# Shaping a nanobody against a bacterial histidine kinase

The target is a protein from Gammaproteobacteria annotated as a histidine kinase, and the sequence may cover just one domain. Its site consists mostly of loops, with a short helical stretch and several aromatic residues on strands.

Target sequence: MKKYLKILLPICLAAATPATMAAEKSFSLSGNVALTSDYIFRGVSQSNEKMAIQGGFDYEHKKGFYGGIWSSNVSSALYNGSGIETDLYFGFKGKFSSNFEYDVGFIEYSYPGSSPSTDYDEVYFGVSYKSFSAKYYAGVDAGNDELGDYFEVGYDLGLPKGFSVGFHVGDWDAVTATGDYTDYKISLARKFGGFDFELSYTDTDIKNDKLAEDRFVLTISKSL

Starting nanobody: QVQLVESGGGLVQAGASLRLSCAASGSISIKVFSQMGWYRQAPGKQRELVAAIDAFRGITNYADSVKGRFTISRDRAKNMVYLQMNSLKPEDTAVYYCNFKEVDGDDEEVSWGQGTQVTVSS

Modelled complex:
């Protein structure tokens, strides 16, 4: 699993597949599970600096359509009484060339039980070239066009013996009182024993907010 | 400590509009998980949420009774929050309070203004 906060895979139709349909190779279904010491989203703790269990299911069609669902526990104090985030996403991905890929999609972050609601929608567009990636997200609301946007760039380098190193910088252009901020992440990952281990160091330039301070995060995950 | 001052209340006839303003001042340390909002309290009733806007994503929330008529907005440069109230009804009569809320760990810290009276005559 890459260090993304979310897994973007095809929509799962959950269709019962007769034995003849099981022979088709037009799509894939997959899952993931993770245990993390702190759920960090764009440099900010979502779990109030506590552990989170995370996971989801993904559908990907060979033509590039995908959809999925992902969840994590979150702090109910931060999310108006909701202890869980459930994300629904779908989109389309493909290639401009063998090394140059794109991804365009939609994601809904939902927090069932929050009152008032903290649900949030984004549309996104991403590109990657070899180890480099860039992705832009724009907030979407039918009745409010003053939502913020987010831009991130990343560099991921595979190393021998199952190691990899990742770098990330993101820029939040908020319309809120917190203003704009930048987040940073450096990570070291290794595949070992059928699991993916990641140790990361995250930080932001936000001042006077404990949830946005620098920290180490350990994540253990597995693709299913 | 954030200090909040409301203005813009008054007496109007049903169907009119008002715009409430809330100025935030003082020593401001605004956290990612913070919210500004408008509450109202009619005589003999509990204070109820009217509209809120969060700091992190700019998400707005409205009471069902005001959806489509009221709009919350913000001016980041002036540290101002506004409530545009259109198509006012007599049942909108209340004292309107601005608030600022933030979460620190498990604790919620809330600051309130002194309130502004809105009276809608039939």
């Amino acid at each position: 699993m890459k260090k993304y906060l979310k897994i973007l895979l095809p929509i799962c139709l959950a269709a019962a597949t007769p034995a003849t349909m099981a022979a088709e190779k037009s799509f894939s279904l997959s899952g993931n599970v993770a245990l993390t010491s702190d759920y960090i989203f764009r440099g900010v703790s979502q779990s109030n600096e506590k552990m989170a269990i995370q996971g989801g299911f993904d559908y990907e069609h060979k033509k590039g359509f995908y959809g999925g669902i992902w969840s994590s526990n979150v702090s109910s104090a931060l999310y108006n009484g909701s202890g869980i985030e459930t994300d629904l996403y779908f989109g389309f991905k493909g290639k401009f060339s063998s090394n140059f890929e794109y991804d365009v999609g939609f994601i809904e972050y939902s927090y069932p039980g929050s009152s008032p609601s903290t649900d949030y929608d984004e549309v996104y567009f991403g590109v990657s070239y070899k180890s480099f990636s860039a992705k832009y997200y724009a907030g979407v609301d039918a009745g409010n066009d003053e939502l913020g946007d987010y831009f991130e760039v990343g560099y991921d380098l595979g190393l021998p013996k199952g190691f990899s190193v990742g770098f990330h910088v993101g820029d939040w252009d908020a319309v809120t009182a917190t203003g704009d901020y930048t987040d940073y992440k450096i990570s070291l990952a290794r595949k070992f024993g059928g699991f993916d281990f990641e140790l990361s160091y995250t930080d932001t330039d936000i001042k006077n907010d404990k949830l946005a301070e620098d920290r180490f995060v350990l994540t253990i995950s597995k693709s299913l | 400590q954030v200090q909040l001052v409301e203005s813009g209340g008054g007496l109007v006839q049903a169907g009119a509009s008002l715009r409430l303003s809330c100025a935030a001042s003082g020593s401001i340390s605004i956290k990612v998980f913070s919210q500004m909002g408008w509450y109202r309290q009619a005589p003999g009733k509990q204070r109820e949420l009217v509209a809120a806007i969060d700091a992190f994503r700019g998400i707005t929330n409205y009471a069902d009774s005001v959806k489509g008529r009221f709009t919350i907005s913000r001016d980041r440069a002036k540290n101002m929050v506004y409530l545009q109230m259109n198509s006012l009804k007599p049942e909108d009569t209340a004292v309107y309070y601005c608030n600022f809320k933030e979460v620190d760990g498990d604790d919620e810290e809330v600051s309130w203004g002194q309130g502004t009276q809105v009276t809608v005559s039939s």

Every structure and every effect on binding here is computed from a model's assessment of the interface, not measured. Numbering runs sequentially along each chain, without an antibody scheme. Each step mutates the parent, the best nanobody so far, and only a predicted gain is carried forward.

## Contacts across the three CDR loops

Step 1. In the binder's CDR1, F33 rests against target L78, Y79 and L211. What does F33L do?

Result: It comes out far behind in the prediction. Leucine finds no lasting contact and the binder shifts, suggesting that this patch needs the ring's reach as well as its hydrophobicity.

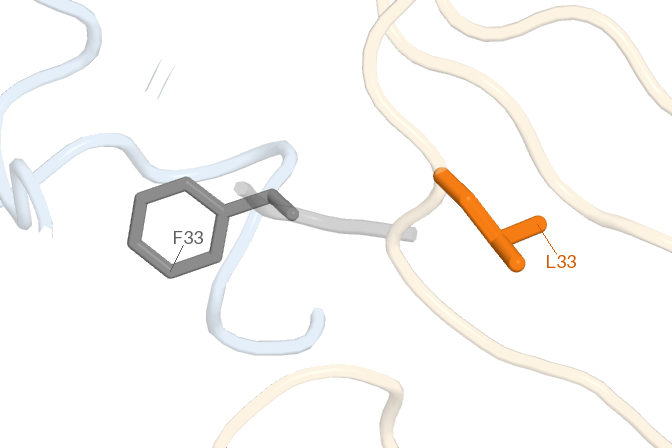
F33L with the old binder overlaid on the new pose, old side chain gray and new orange; target residues, blue in close-ups, are too distant to appear here. Throughout, dashed lines are the polar contacts of just the one model drawn; the discussion ignores those that don't recur across predictions.

Step 2. In CDR2, R57 hydrogen-bonds to target Y111 and lies against Y120 and W172. How does R57N fare?

Result: The mutation is predicted to weaken binding. Those contacts vanish and the pose moves, probably because asparagine is too short and polar for this aromatic cluster.

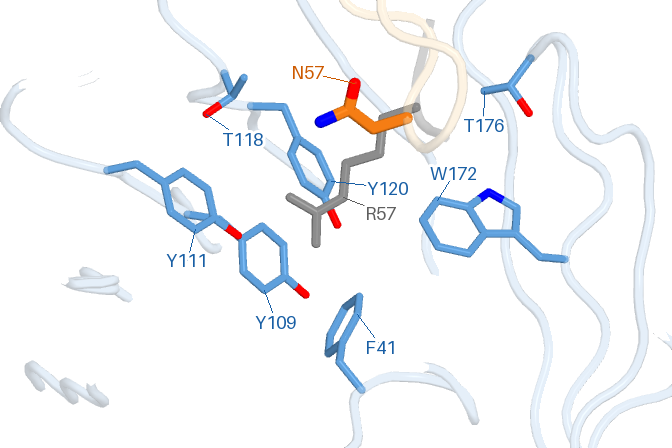
R57N with target Y111, Y120 and W172.

Step 3. Binder K31 leans on target D209. What follows from K31Y?

Result: Predicted binding diminishes. Tyrosine still touches D209, so the cost may lie in removing a positive charge beside that acid.

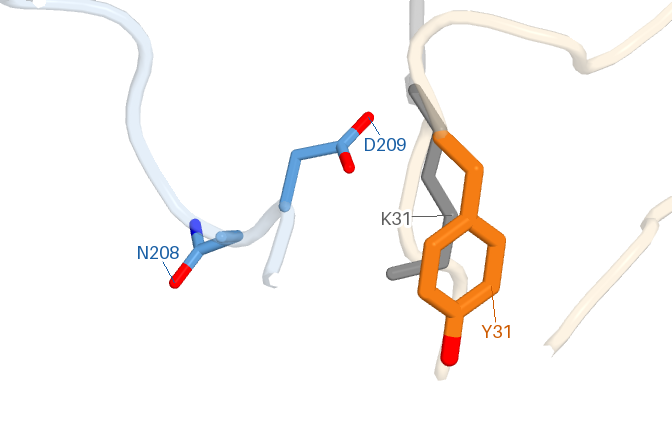
K31Y beside target N208 and D209.

Step 4. In CDR3, G105 hydrogen-bonds through its backbone to target N48. Does G105A matter?

Result: The prediction is essentially unchanged. The backbone bond survives, and there seems to be room for a methyl group.

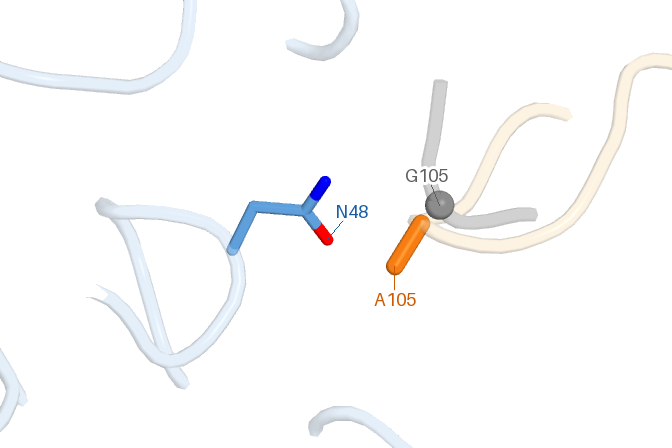
G105A next to target N48.

Step 5. Binder I59 sits against target T118 and Y120. What about moving its branch point with I59L?

Result: It comes out level in the prediction. Leucine keeps T118 but loses Y120, a contact that appears dispensable here.

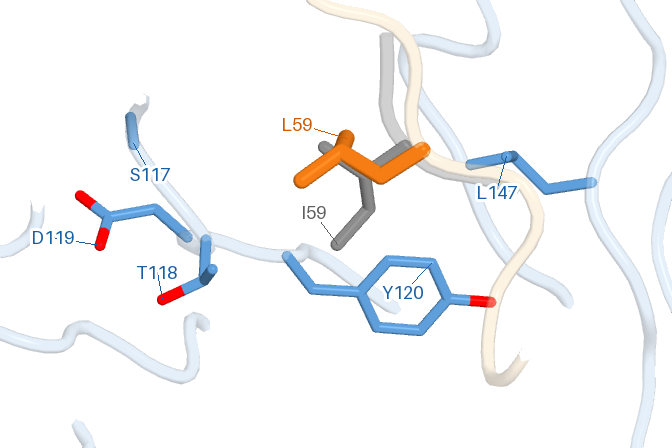
I59L near target T118 and Y120.

Step 6. Binder R57 meets the target's aromatic cluster, while N61 touches target P116 and bonds to the S117 backbone. What happens with R57V and N61V together?

Result: Predicted binding holds steady. The hydrogen bonds go, but V57 still contacts Y120 and W172, and V61 keeps P116. Set beside step 2, this suggests that nonpolar contact matters more than charge at 57, though the pairing blurs the comparison.

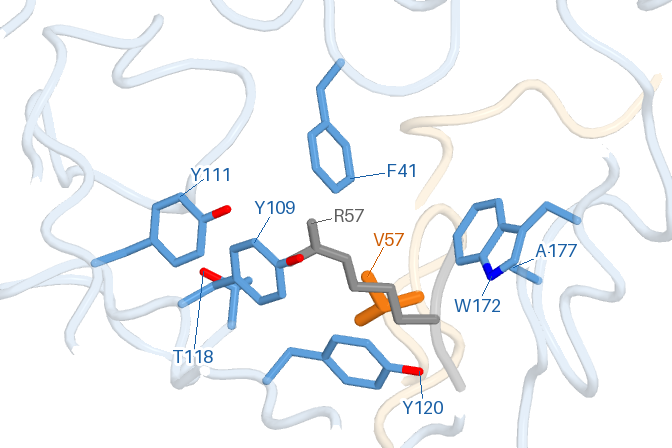
R57V among target Y111, Y120 and W172.

Step 7. Binder T60 only grazes target N144. What comes of trading its hydroxyl for a methyl in T60V?

Result: The prediction is about even. Valine settles against N144, but a polar neighbour probably offers it little.

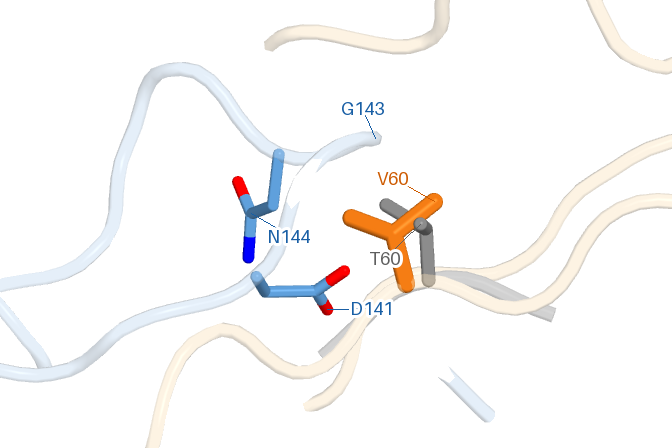
T60V with target D141, G143 and N144.

Step 8. In CDR3, D104 has no regular partner on the target. Where does D104S lead?

Result: It is predicted to strengthen binding and becomes the parent. Serine hydrogen-bonds to target D209, which aspartate plausibly repels. CDR2 also adjusts, gaining backbone bonds to target V175 and T176.

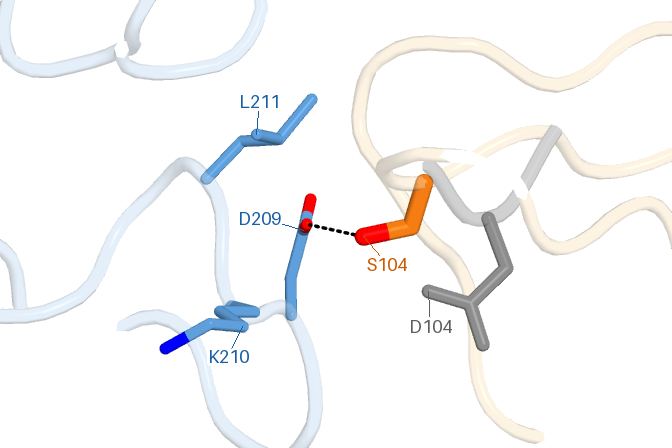
D104S beside target D209, K210 and L211.

## CDR2 and the target's aromatic surface

Step 9. Binder D54 just brushes target V175. How does D54F compare?

Result: It comes out ahead in the prediction and joins D104S in the parent. The pose shifts, with F54 against target Y79 and T118 and binder Q35 bonding to target N80. The ring likely covers surface that a small, charged side chain cannot.

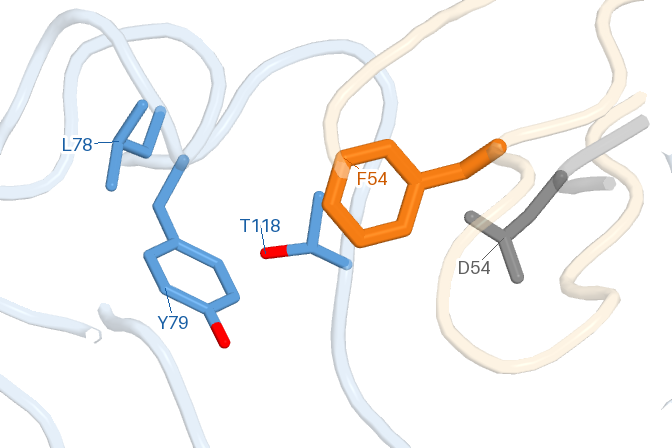
D54F with target L78, Y79 and T118.

Step 10. Binder F56 now touches target F41 and W172. Its neighbour R57 contacts target F41, Y109, Y120 and W172 and bonds to Y111. What do F56W and R57W do together?

Result: The pair is predicted to boost binding, and both enter the parent. W56 adds contact with target V44 and Y79, hydrogen-bonding to the latter. W57 keeps arginine's aromatic neighbours, lies against Y111 and bonds to the target's T118 backbone. Broad rings with an NH donor seem to suit this surface, although neither mutation can be credited alone.

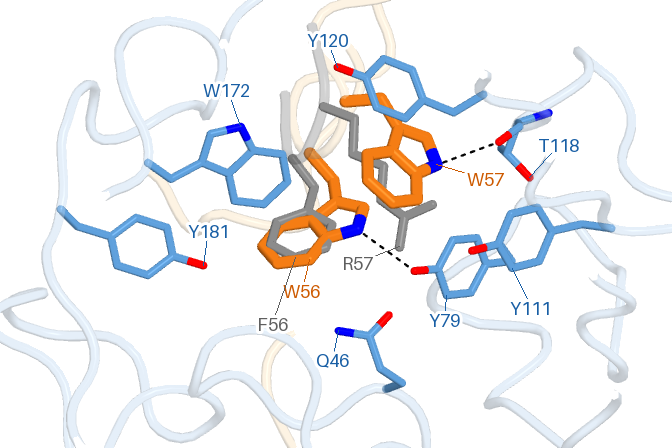
F56W and R57W amid target Y79, Y111, T118, Y120 and W172.

Step 11. In this parent, T60 hydrogen-bonds to target N144. What is the effect of T60I?

Result: Predicted binding stays about the same. Isoleucine loses the bond and hardly reaches N144, so that bond probably contributes little.

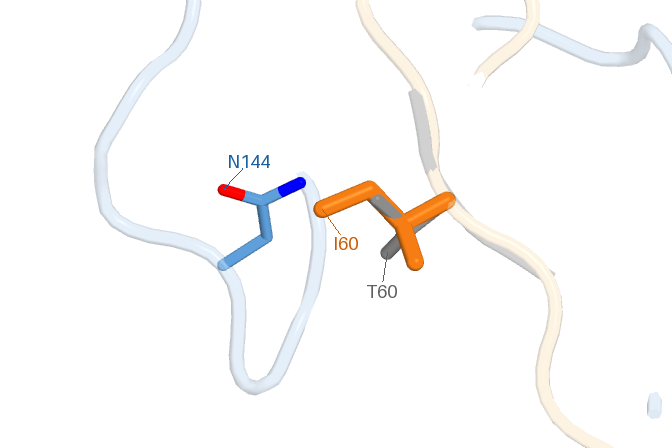
T60I beside target N144.

## The surface between target Y79 and D209

Step 12. Binder S29 skims target N208, and binder F54 rests on target Y79 and T118. How do S29R and F54Y fare together?

Result: They are predicted to weaken binding greatly. R29 finds no stable partner, Y54 trades Y79 for target P116, and binder S104 loses its bonds to target D209 and K210. Either mutation could be responsible.

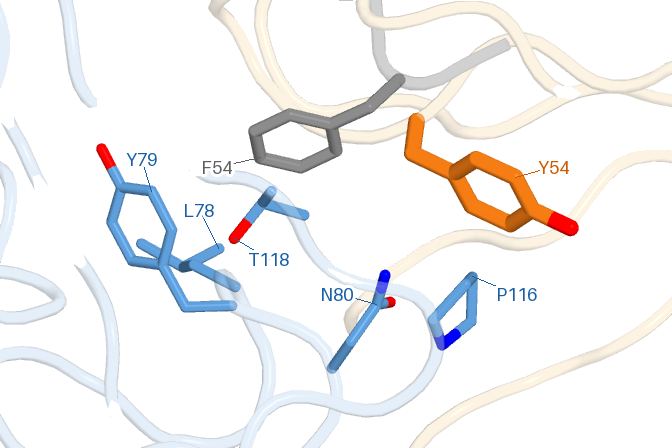
F54Y with target Y79, P116 and T118.

Step 13. Binder F33 now nestles among target V44, L78, Y79 and L211. What does F33P bring?

Result: The variant falls far behind in the prediction. It cannot be placed reliably on the target, so its contacts are unknown. Proline removes the aromatic ring and may also distort CDR1.

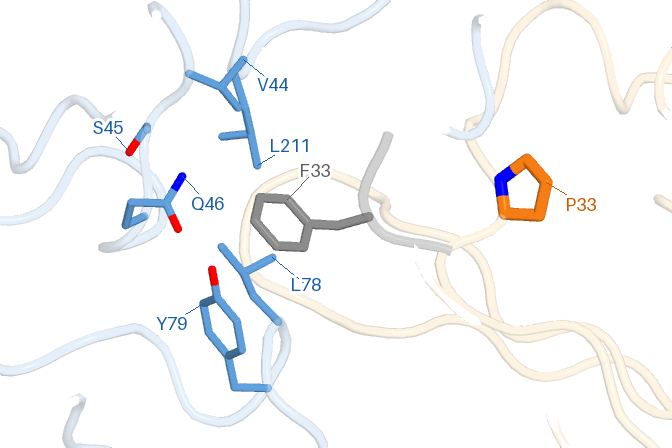
F33P overlaid on the parent's pose, with target V44, L78, Y79 and L211.

Step 14. Binder S104 bonds to target D209 and the K210 backbone, while G105 bonds to target N48. What about S104Y with G105T?

Result: Predicted binding diminishes sharply. Y104 keeps the D209 bond and touches target K210 and L211, but the bonds to K210 and N48 disappear. This turn may be too tight for the added bulk at one position or both.

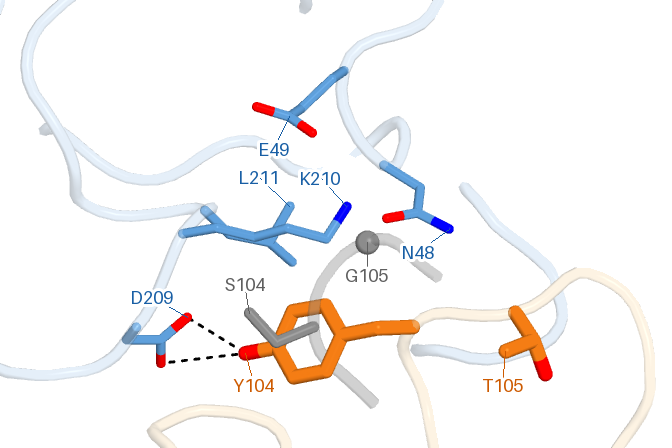
S104Y and G105T near target N48, D209, K210 and L211.

Step 15. Binder V32 touches target T178 and bonds through its backbone to D209, while binder W57 occupies the aromatic cluster. Where do V32Y and W57M land?

Result: They come out behind in the prediction. Y32 keeps its bond and reaches target V44 and Y181, but M57 retains only Y120 and W172, and the pose moves. Lost aromatic contact is a plausible cause, though V32Y may contribute.

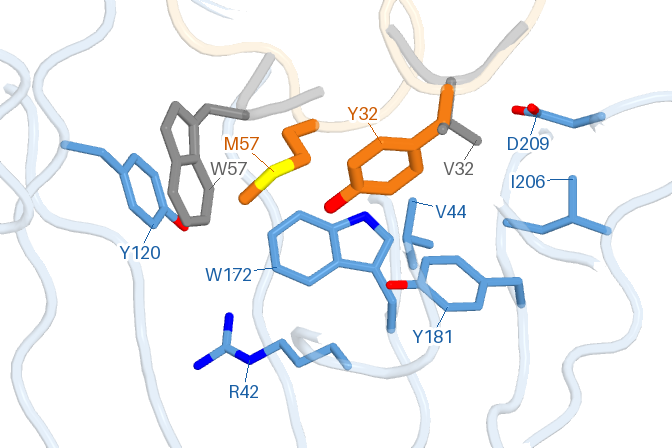
V32Y and W57M with target V44, Y120, W172, Y181 and D209.

Step 16. With binder F54 still on target Y79 and T118, what does F54Y do alone?

Result: It is predicted to diminish binding. The ring moves to target N80 and P116, and binder W56 loses its bond to Y79. The hydroxyl seems to fit poorly where phenylalanine sits. The larger drop in step 12 suggests that S29R adds a cost there.

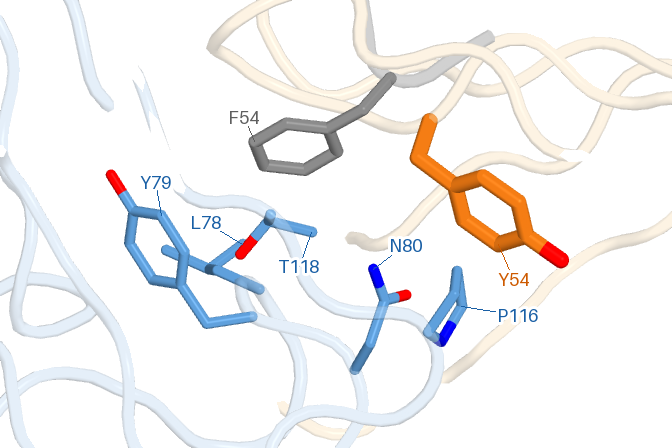
F54Y among target Y79, N80, P116 and T118.

Step 17. Binder F33 contacts target V44, L78, Y79 and L211, while binder A52 scarcely meets target P116. What follows from F33Y with A52T?

Result: The pair is predicted to weaken binding. Y33 keeps those neighbours and adds hydrogen bonds to target Q46 and the S45 backbone, while T52 remains peripheral. However, binder S104 loses its bonds to target D209 and K210. That loss may outweigh the new bonds, but it cannot be assigned to either mutation.

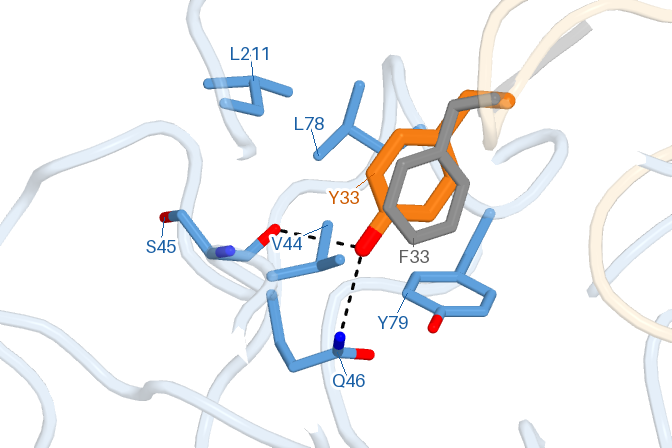
F33Y with target V44, S45, Q46, L78, Y79 and L211.

## The interface as a whole

The best design comes from step 10 and carries D54F, F56W, R57W and D104S. It comes out far ahead of the starting nanobody in the prediction, with a confidently modelled interface.

Final nanobody: QVQLVESGGGLVQAGASLRLSCAASGSISIKVFSQMGWYRQAPGKQRELVAAIFAWWGITNYADSVKGRFTISRDRAKNMVYLQMNSLKPEDTAVYYCNFKEVSGDDEEVSWGQGTQVTVSS

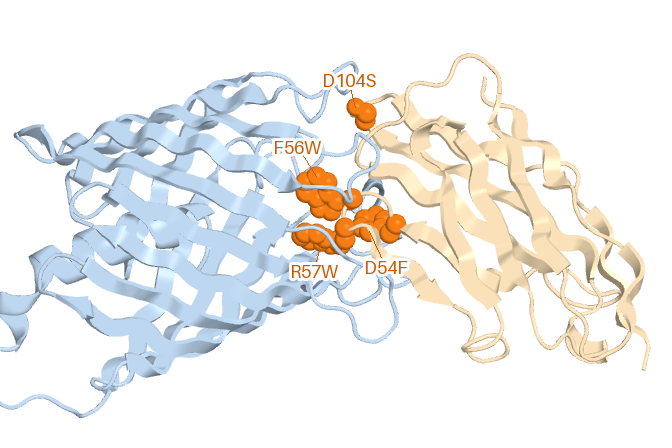
The final complex, with the target pale blue, the binder pale orange and side chains that differ from the start as orange spheres.

The predictions favor a binder with an aromatic core. That means phenylalanine at 33 against target V44, L78, Y79 and L211, phenylalanine at 54 against target Y79 and T118, and tryptophans together at 56 and 57 across the cluster around target F41, Y120 and W172. Near target D209 they favor polar partners: a positive lysine at 31 and a small, neutral hydrogen-bond donor at 104. Glycine or alanine at 105 preserves the backbone bond to target N48, while binder positions 59, 60 and 61 tolerate the aliphatic replacements tried, without gain.

The predictions argue against losing the aromatic ring at 33, placing a short polar residue at 57, or using tyrosine at 31 or 54. Less certainly, because they appear only in paired mutations, they also disfavor tyrosine at 33, arginine at 29, tyrosine at 32 with methionine at 57, and added bulk at 104 and 105.